Side-chain swaps in a minibinder against the archaeal UPF0248 protein J4209_02435

The target was UPF0248 protein J4209_02435 from Archaea, or possibly one domain of it: MISIKDLLNKIKWDKKEDPSDYTIVYKDRVEGKYKEMAYNDIKKIEGTFMVLDRGGEEVNIPLHRVKQVRKNWLVIWNREKV

The starting design was a minibinder of 74 residues: DVLKLLEKFFEKNGFFDAEAQAEFFLEKFSEKKKEKGRKLSEKDVKKFLKEFSKKTGINPKDFPKELKKKLISQ

Folding the sequences together gives this model.
């Protein structure tokens, strides 16, 4: 299975991919629940973190907290399949 | 057992993660029930199945025939 970092980079750079199709499911440490976010909410990927812009503030979320990625409603990546 | 029916269907049709896909299906179905505040009608279930097929690429005719009946009884 492709690594989460390689997958997120593929979505960004592969001309055949439309990033607006993708949803990322990750564990929110503050609420202790899984949350969904649009791929396009990722500002950048640095090392093993994805950087989001929330309310004018950069938030770093470790990529190891990503549980699942979907294209539209199709599950294409799931950490439990590793 | 709707979950197992969906898992078998998705597995047979080569979905990447049949279990996760089936769980997502039921989560989305549950969201539609909450929006209605009641069990979904046959028309509502057909609409949901069409939307799911569109969003995943499934041919809507490939869904198990008993699926609609089981969803209405949920």
């Amino acid at each position: 299975m492709i690594s989460i970092k390689d997958l997120l980079n593929k979505i960004k750079w592969d001309k055949k991919e439309d990033p607006s199709d993708y949803t990322i499911v990750y564990k929110d440490r503050v609420e202790g629940k899984y949350k969904e976010m649009a791929y396009n909410d990722i500002k950048k990927i640095e090392g093993t973190f994805m950087v989001l812009d929330r309310g004018g503030e950069e938030v770093n979320i470790p990529l190891h907290r990503v549980k699942q990625v979907r294209k539209n409603w199709l599950v294409i990546w799931n950490r439990e399949k590793v | 057992d709707v979950l197992k029916l969906l898992e078998k269907f998705f597995e047979k049709n080569g979905f990447f993660d049949a279990e996760a896909q089936a769980e997502f299906f039921l989560e989305k179905f549950s969201e539609k029930k909450k929006e209605k505040g009641r069990k979904l009608s046959e028309k509502d279930v057909k609409k949901f199945l069409k939307e799911f097929s569109k969003k995943t690429g499934i041919n809507p005719k490939d869904f198990p025939k008993e699926l609609k009946k089981k969803l209405i009884s949920q």

The site lay mainly along a target strand running from L74 to N78, together with R70 and the loop residues M1, W73 and K81. The binder met it with a loop (F15 to D17) and with its second and third helices. All structures and outcomes here were computed; none was measured in an assay.

1. The swap K55F replaced a lysine in binder helix 3 that lay against target W73 and shared a backbone hydrogen bond with it. Predicted binding was greatly reduced relative to the starting design. The variant could not be placed reliably, so its contacts offered no explanation.

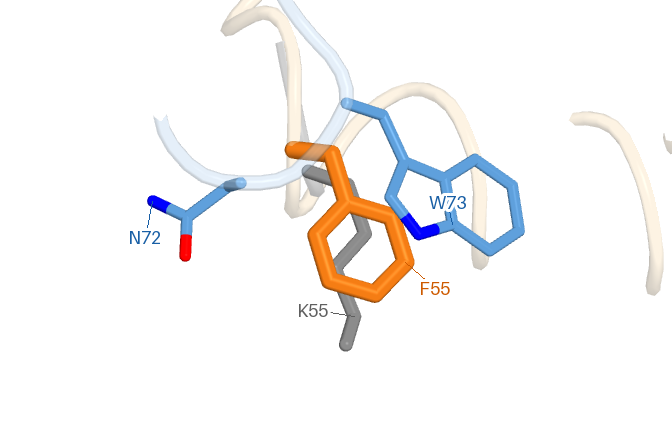
K55F overlaid on the earlier pose near target N72 and W73, with the old side chain gray, the new one orange and target residues blue. Here and below, any dashes link polar atoms that lie close in one sampled model; the description keeps to bonds found in a majority of the models.

2. In F16Y+K28H, the binder's loop residue F16 had touched target M1, V75 to N78 and K81, while K28 in helix 2 had touched W73. The pair was predicted to be harmless but brought no gain, and was not kept. Y16 retained much of the packing and formed hydrogen bonds with N78 and K81, and H28 stayed against W73. Both seemed adequate substitutes.

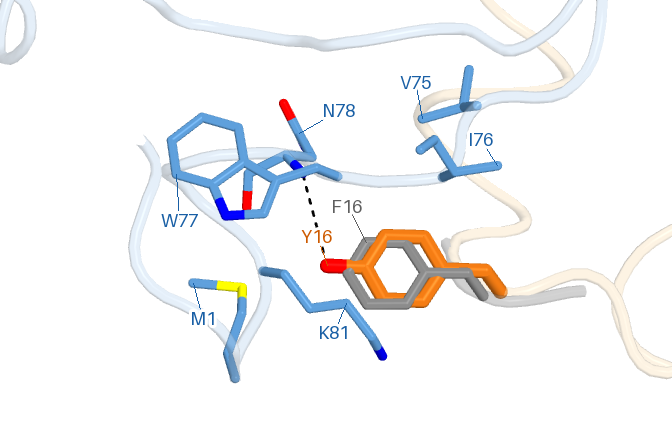
F16Y with target M1, V75 to N78 and K81.

3. F24E+K55D placed acids at F24 in helix 2, which had rested on target R70 and W73, and at K55, also beside W73. The variant scored far below the starting design and had no dependable pose. Carboxylates probably covered the indole poorly, although neither swap was tested alone.

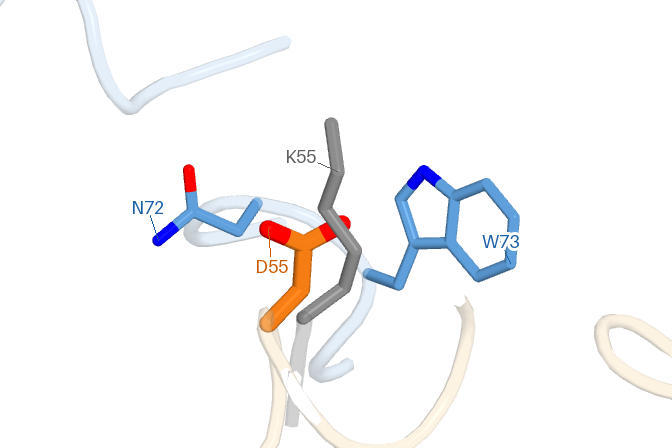
K55D overlaid on the earlier pose, with target N72 and W73.

4. F16L+F52L exchanged two binder rings for leucine, one spread along the target strand and the other, in helix 3, against W73. Predicted affinity decreased. L16 made no consistent contact, whereas L52 still reached W73, joined by binder F48. Lost loop packing was a plausible cause, but F52L may have contributed.

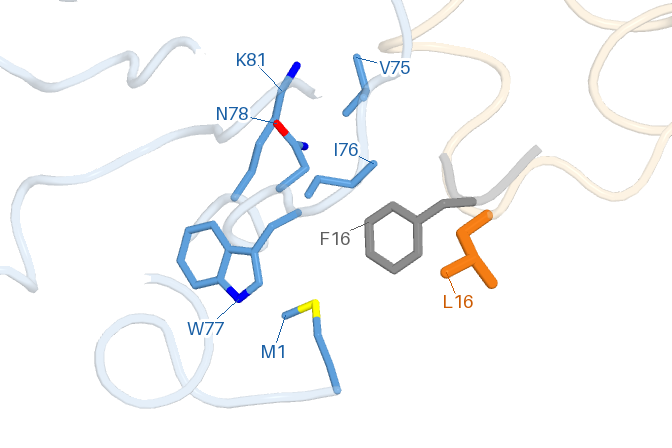
F16L beside target M1, V75 to N78 and K81.

5. The same two phenylalanines, on the strand and on W73, were changed in F16D+F52W. This step was predicted to be very harmful, and no reliable complex emerged. A charge on a largely nonpolar patch, or crowding by the larger ring, could have been responsible.

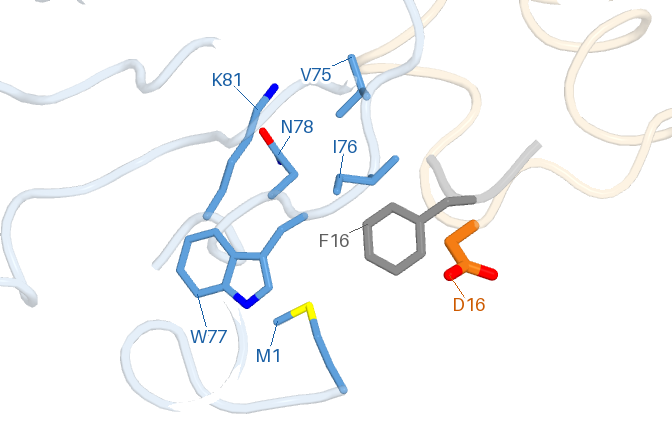
F16D with target M1, V75 to N78 and K81.

6. A20V+F52L enlarged a helix 2 alanine that touched target V75 and again removed the ring beside W73. Predicted binding was reduced. V20 reached N78 as well as V75, and binder L52 and F48 both met W73. Since both variants carrying F52L lost ground, phenylalanine may have suited that position better, though the swap was never isolated.

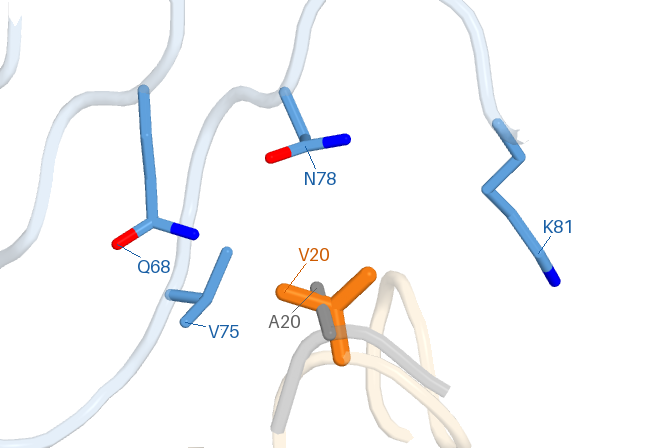
A20V with target Q68, V75, N78 and K81.

7. With A20S+F24D, polar groups replaced the binder's methyl on target V75 and its ring on R70 and W73. Predicted affinity decreased sharply, and the pose was uncertain. As in step 3, loss of nonpolar cover at position 24 was a reasonable suspect.

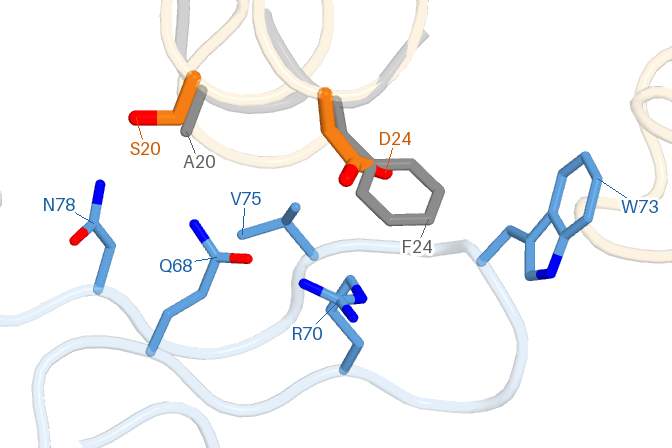
A20S+F24D overlaid on the earlier pose, with target Q68, R70, W73, V75 and N78.

8. F24T+F48R altered that same ring on R70 and W73, along with a helix 3 residue that only grazed W73. The combination was predicted to impair binding severely and gave no trustworthy pose. Threonine may have been too small, or the arginine may have disturbed the binder's own packing.

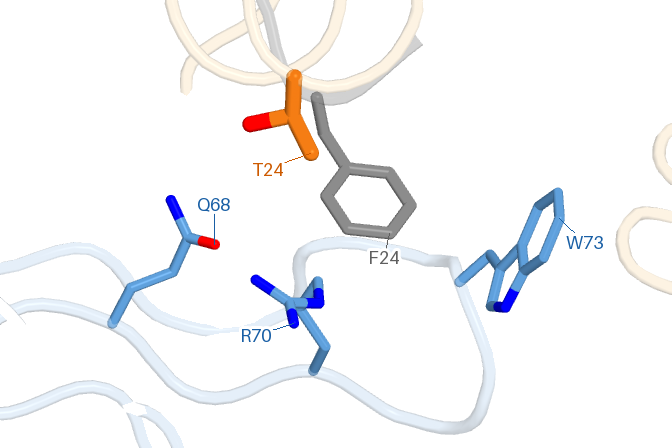
F24T overlaid on the earlier pose, with target Q68, R70 and W73.

9. E51F put a ring in place of a helix 3 glutamate that lay against target W73. It scored far below the starting design, which was still the best design so far. Without a reliable pose the cause remained unclear, but extra aromatic surface near W73 was evidently not a benefit in itself.

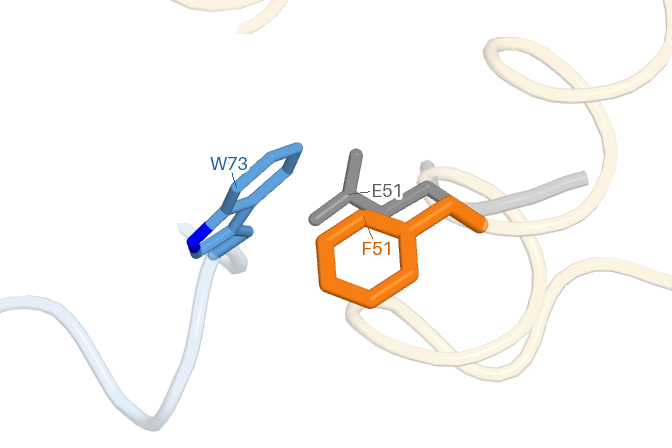
E51F with target W73.

10. D17Y changed a binder loop aspartate that hydrogen-bonded to target N78 and touched K81. Predicted affinity increased, and this became the best design so far. Y17 lay across M1 and V75 to N78, taking over M1, V75 and I76 from binder F16, while A20 gained contact with N78. A broad ring on the strand was apparently worth more than the lost hydrogen bond.

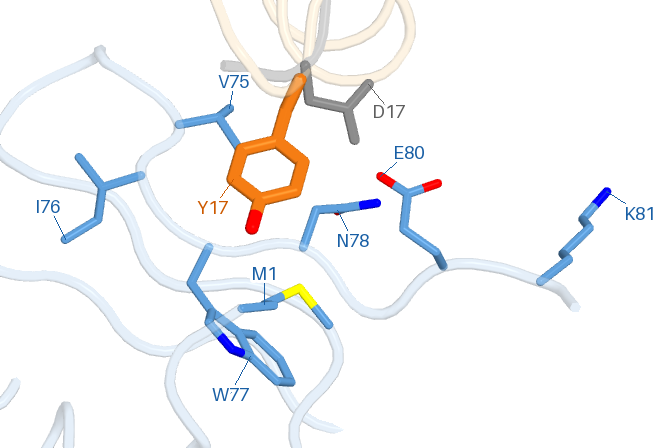
D17Y with target M1, V75 to N78, E80 and K81.

11. On the Y17 design, Q21I replaced a helix 2 amide that hydrogen-bonded to the backbone of target W73 and V75 and touched L74 and V75. Predicted binding was greatly reduced, with no dependable placement. An isoleucine side chain cannot form hydrogen bonds, so it probably left the target's backbone groups without a partner.

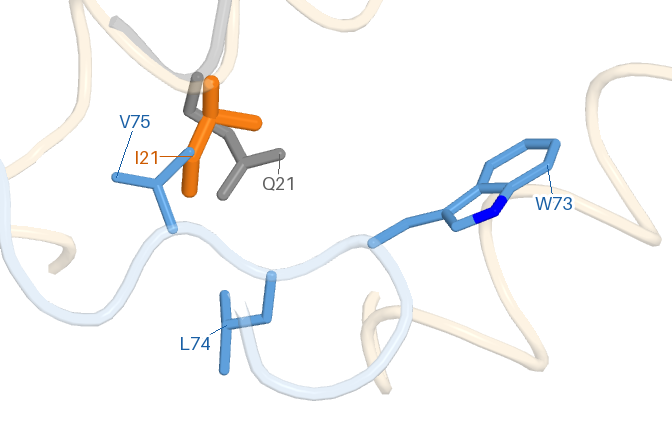
Q21I overlaid on the earlier pose, with target W73, L74 and V75.

12. F24R introduced a positive charge where the binder's ring had met target R70 and W73. The swap was predicted to be very harmful. R24 touched R70 and V75 but left W73, and binder Q21 lost its hydrogen bond to the W73 backbone. Repulsion between the arginines probably compounded the loss of nonpolar cover.

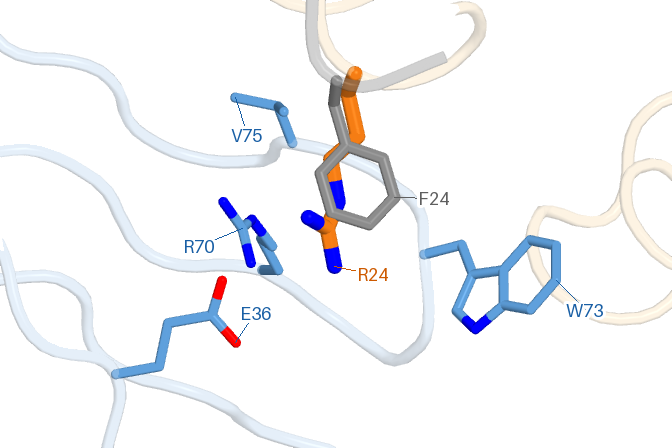
F24R with target E36, R70, W73 and V75.

13. F24L+K32R combined another replacement of the ring on R70 and W73 with a swap at a helix 2 lysine that had no regular target contact. Predicted binding was improved, and both swaps were carried forward. L24 kept R70 and W73 and added V75, while R32 only brushed W73. The gain came despite like charges approaching (binder E27 to target E36, binder K28 to target R70). Leucine, nonpolar unlike the earlier replacements, seemed the likelier source, but the swaps were not separated.

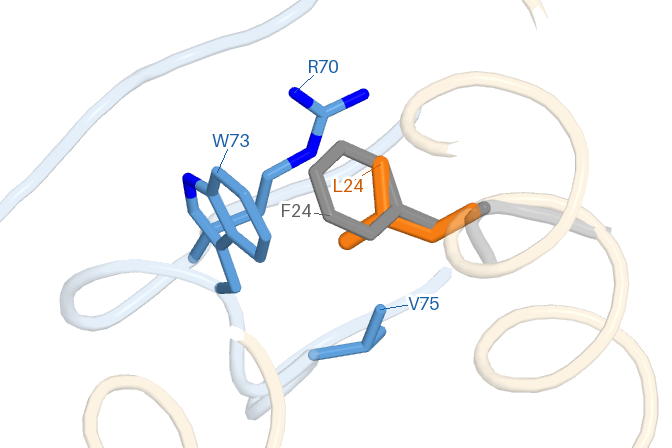
F24L with target R70, W73 and V75.

14. K54S shortened a helix 3 lysine that made no lasting contact with the target. Predicted binding was essentially unchanged, and the swap was not retained. The serine likewise stayed clear of the interface, which probably explained the tolerance.

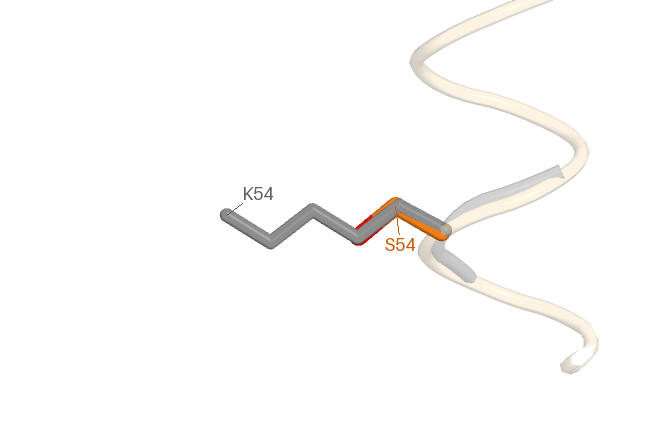
K54S, with no target residue near enough to draw.

15. K47A+S53G trimmed two more helix 3 residues, neither in steady contact with the target. The variant scored about level with the best design so far, which stood. Neither new residue engaged the target, and the helix apparently tolerated glycine here.

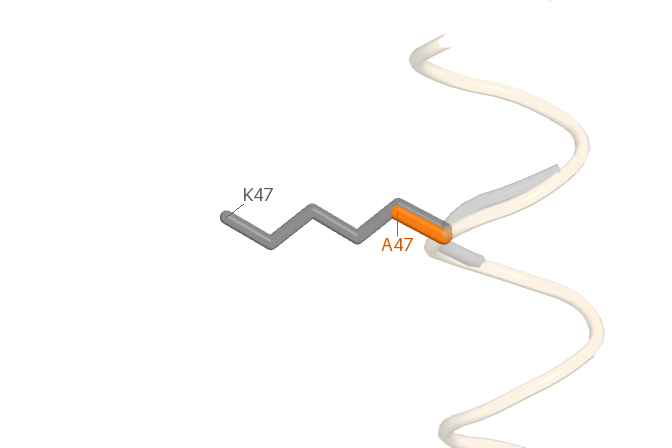
K47A, with no target residue within drawing range.

16. Y17M substituted a flexible chain for the binder ring lying on target V75 to N78. It was predicted to impair binding. M17 touched only M1 and V75, which suggested that hydrophobicity alone could not replace the ring's reach along the strand.

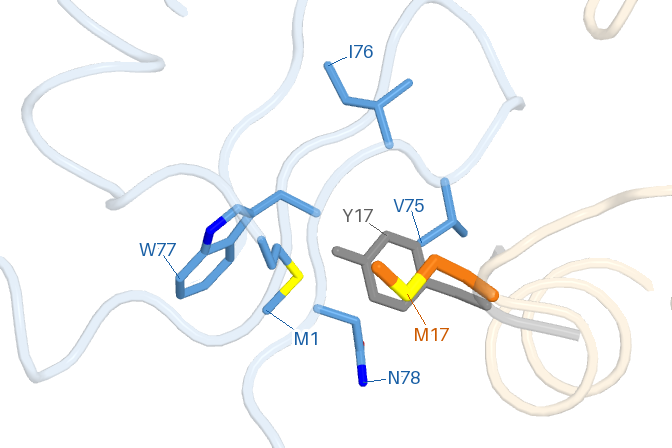
Y17M with target M1 and V75 to N78.

17. Y17D+K55R reverted that strand-covering tyrosine and exchanged the lysine beside target W73 for arginine. Predicted affinity decreased. Binder D17 and F16 resumed their early contacts, and A20 lost N78. R55 touched W73 and hydrogen-bonded to N72, but lacked the backbone bond to W73. Undoing step 10 could have accounted for the decline, leaving the effect of K55R uncertain.

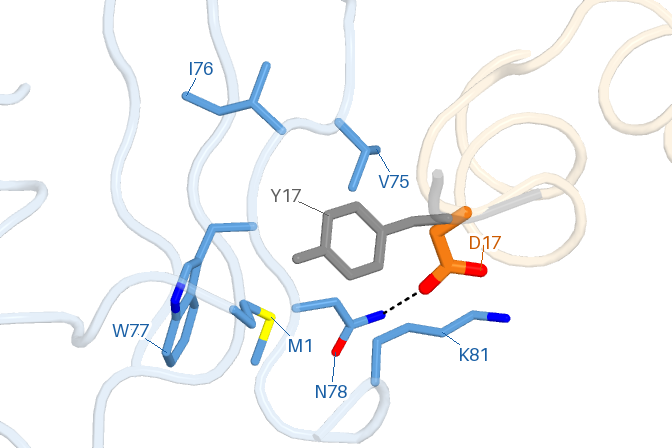
Y17D with target M1, V75 to N78 and K81.

18. D1S+Q21N changed the binder's first residue, which had no stable target contact, and shortened the amide bonded to the backbone of target W73 and V75. The pair was predicted to be helpful and was kept. S1 remained outside the interface, while N21 retained only the hydrogen bond and packing with V75. Preserving an amide may have distinguished this from Q21I, but the contacts did not explain the gain, and neither swap was isolated.

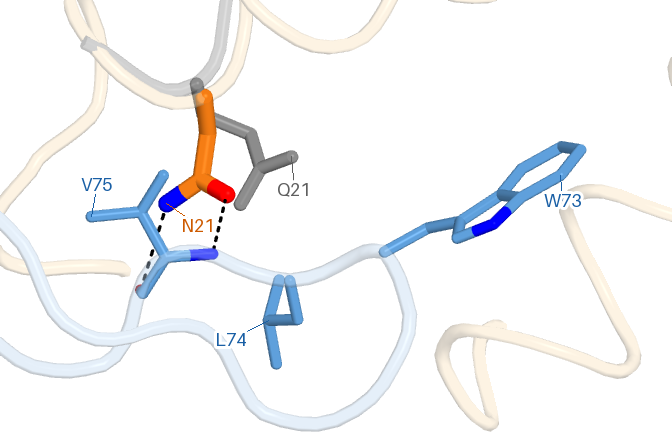
Q21N with target W73, L74 and V75.

The best design overall, D1S+D17Y+Q21N+F24L+K32R, scored far above the start and had a confidently predicted interface: SVLKLLEKFFEKNGFFYAEANAELFLEKFSERKKEKGRKLSEKDVKKFLKEFSKKTGINPKDFPKELKKKLISQ

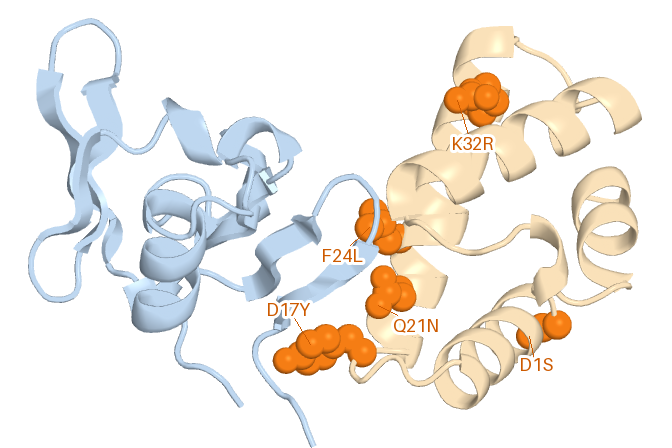
The final complex, with the target pale blue, the binder pale orange and side chains that differ from the start as orange spheres.

Taken together, the predictions favored a binder that covered target W73 and the following strand with nonpolar surface while hydrogen-bonding to their backbone. On the binder, this meant a broad ring at position 17, where tyrosine surpassed aspartate and methionine, an amide at 21 facing the V75 backbone, and a nonpolar residue at 24, with leucine spanning R70, W73 and V75. Binder F15 lay on L74 and the small A20 on V75 and N78, while K28, E51, F52, K55 and T56 surrounded W73. Binder E19 and E27 formed salt bridges with target K81 and R70 in the final model, although their value was not tested.

The predictions disfavored phenylalanine at binder position 51 or 55, isoleucine at 21, and arginine at 24 beside target R70. Paired swaps also argued, less directly, against acids or threonine at 24 and against replacing F52. Positions 47, 53 and 54, outside the interface, accepted smaller residues with little predicted effect.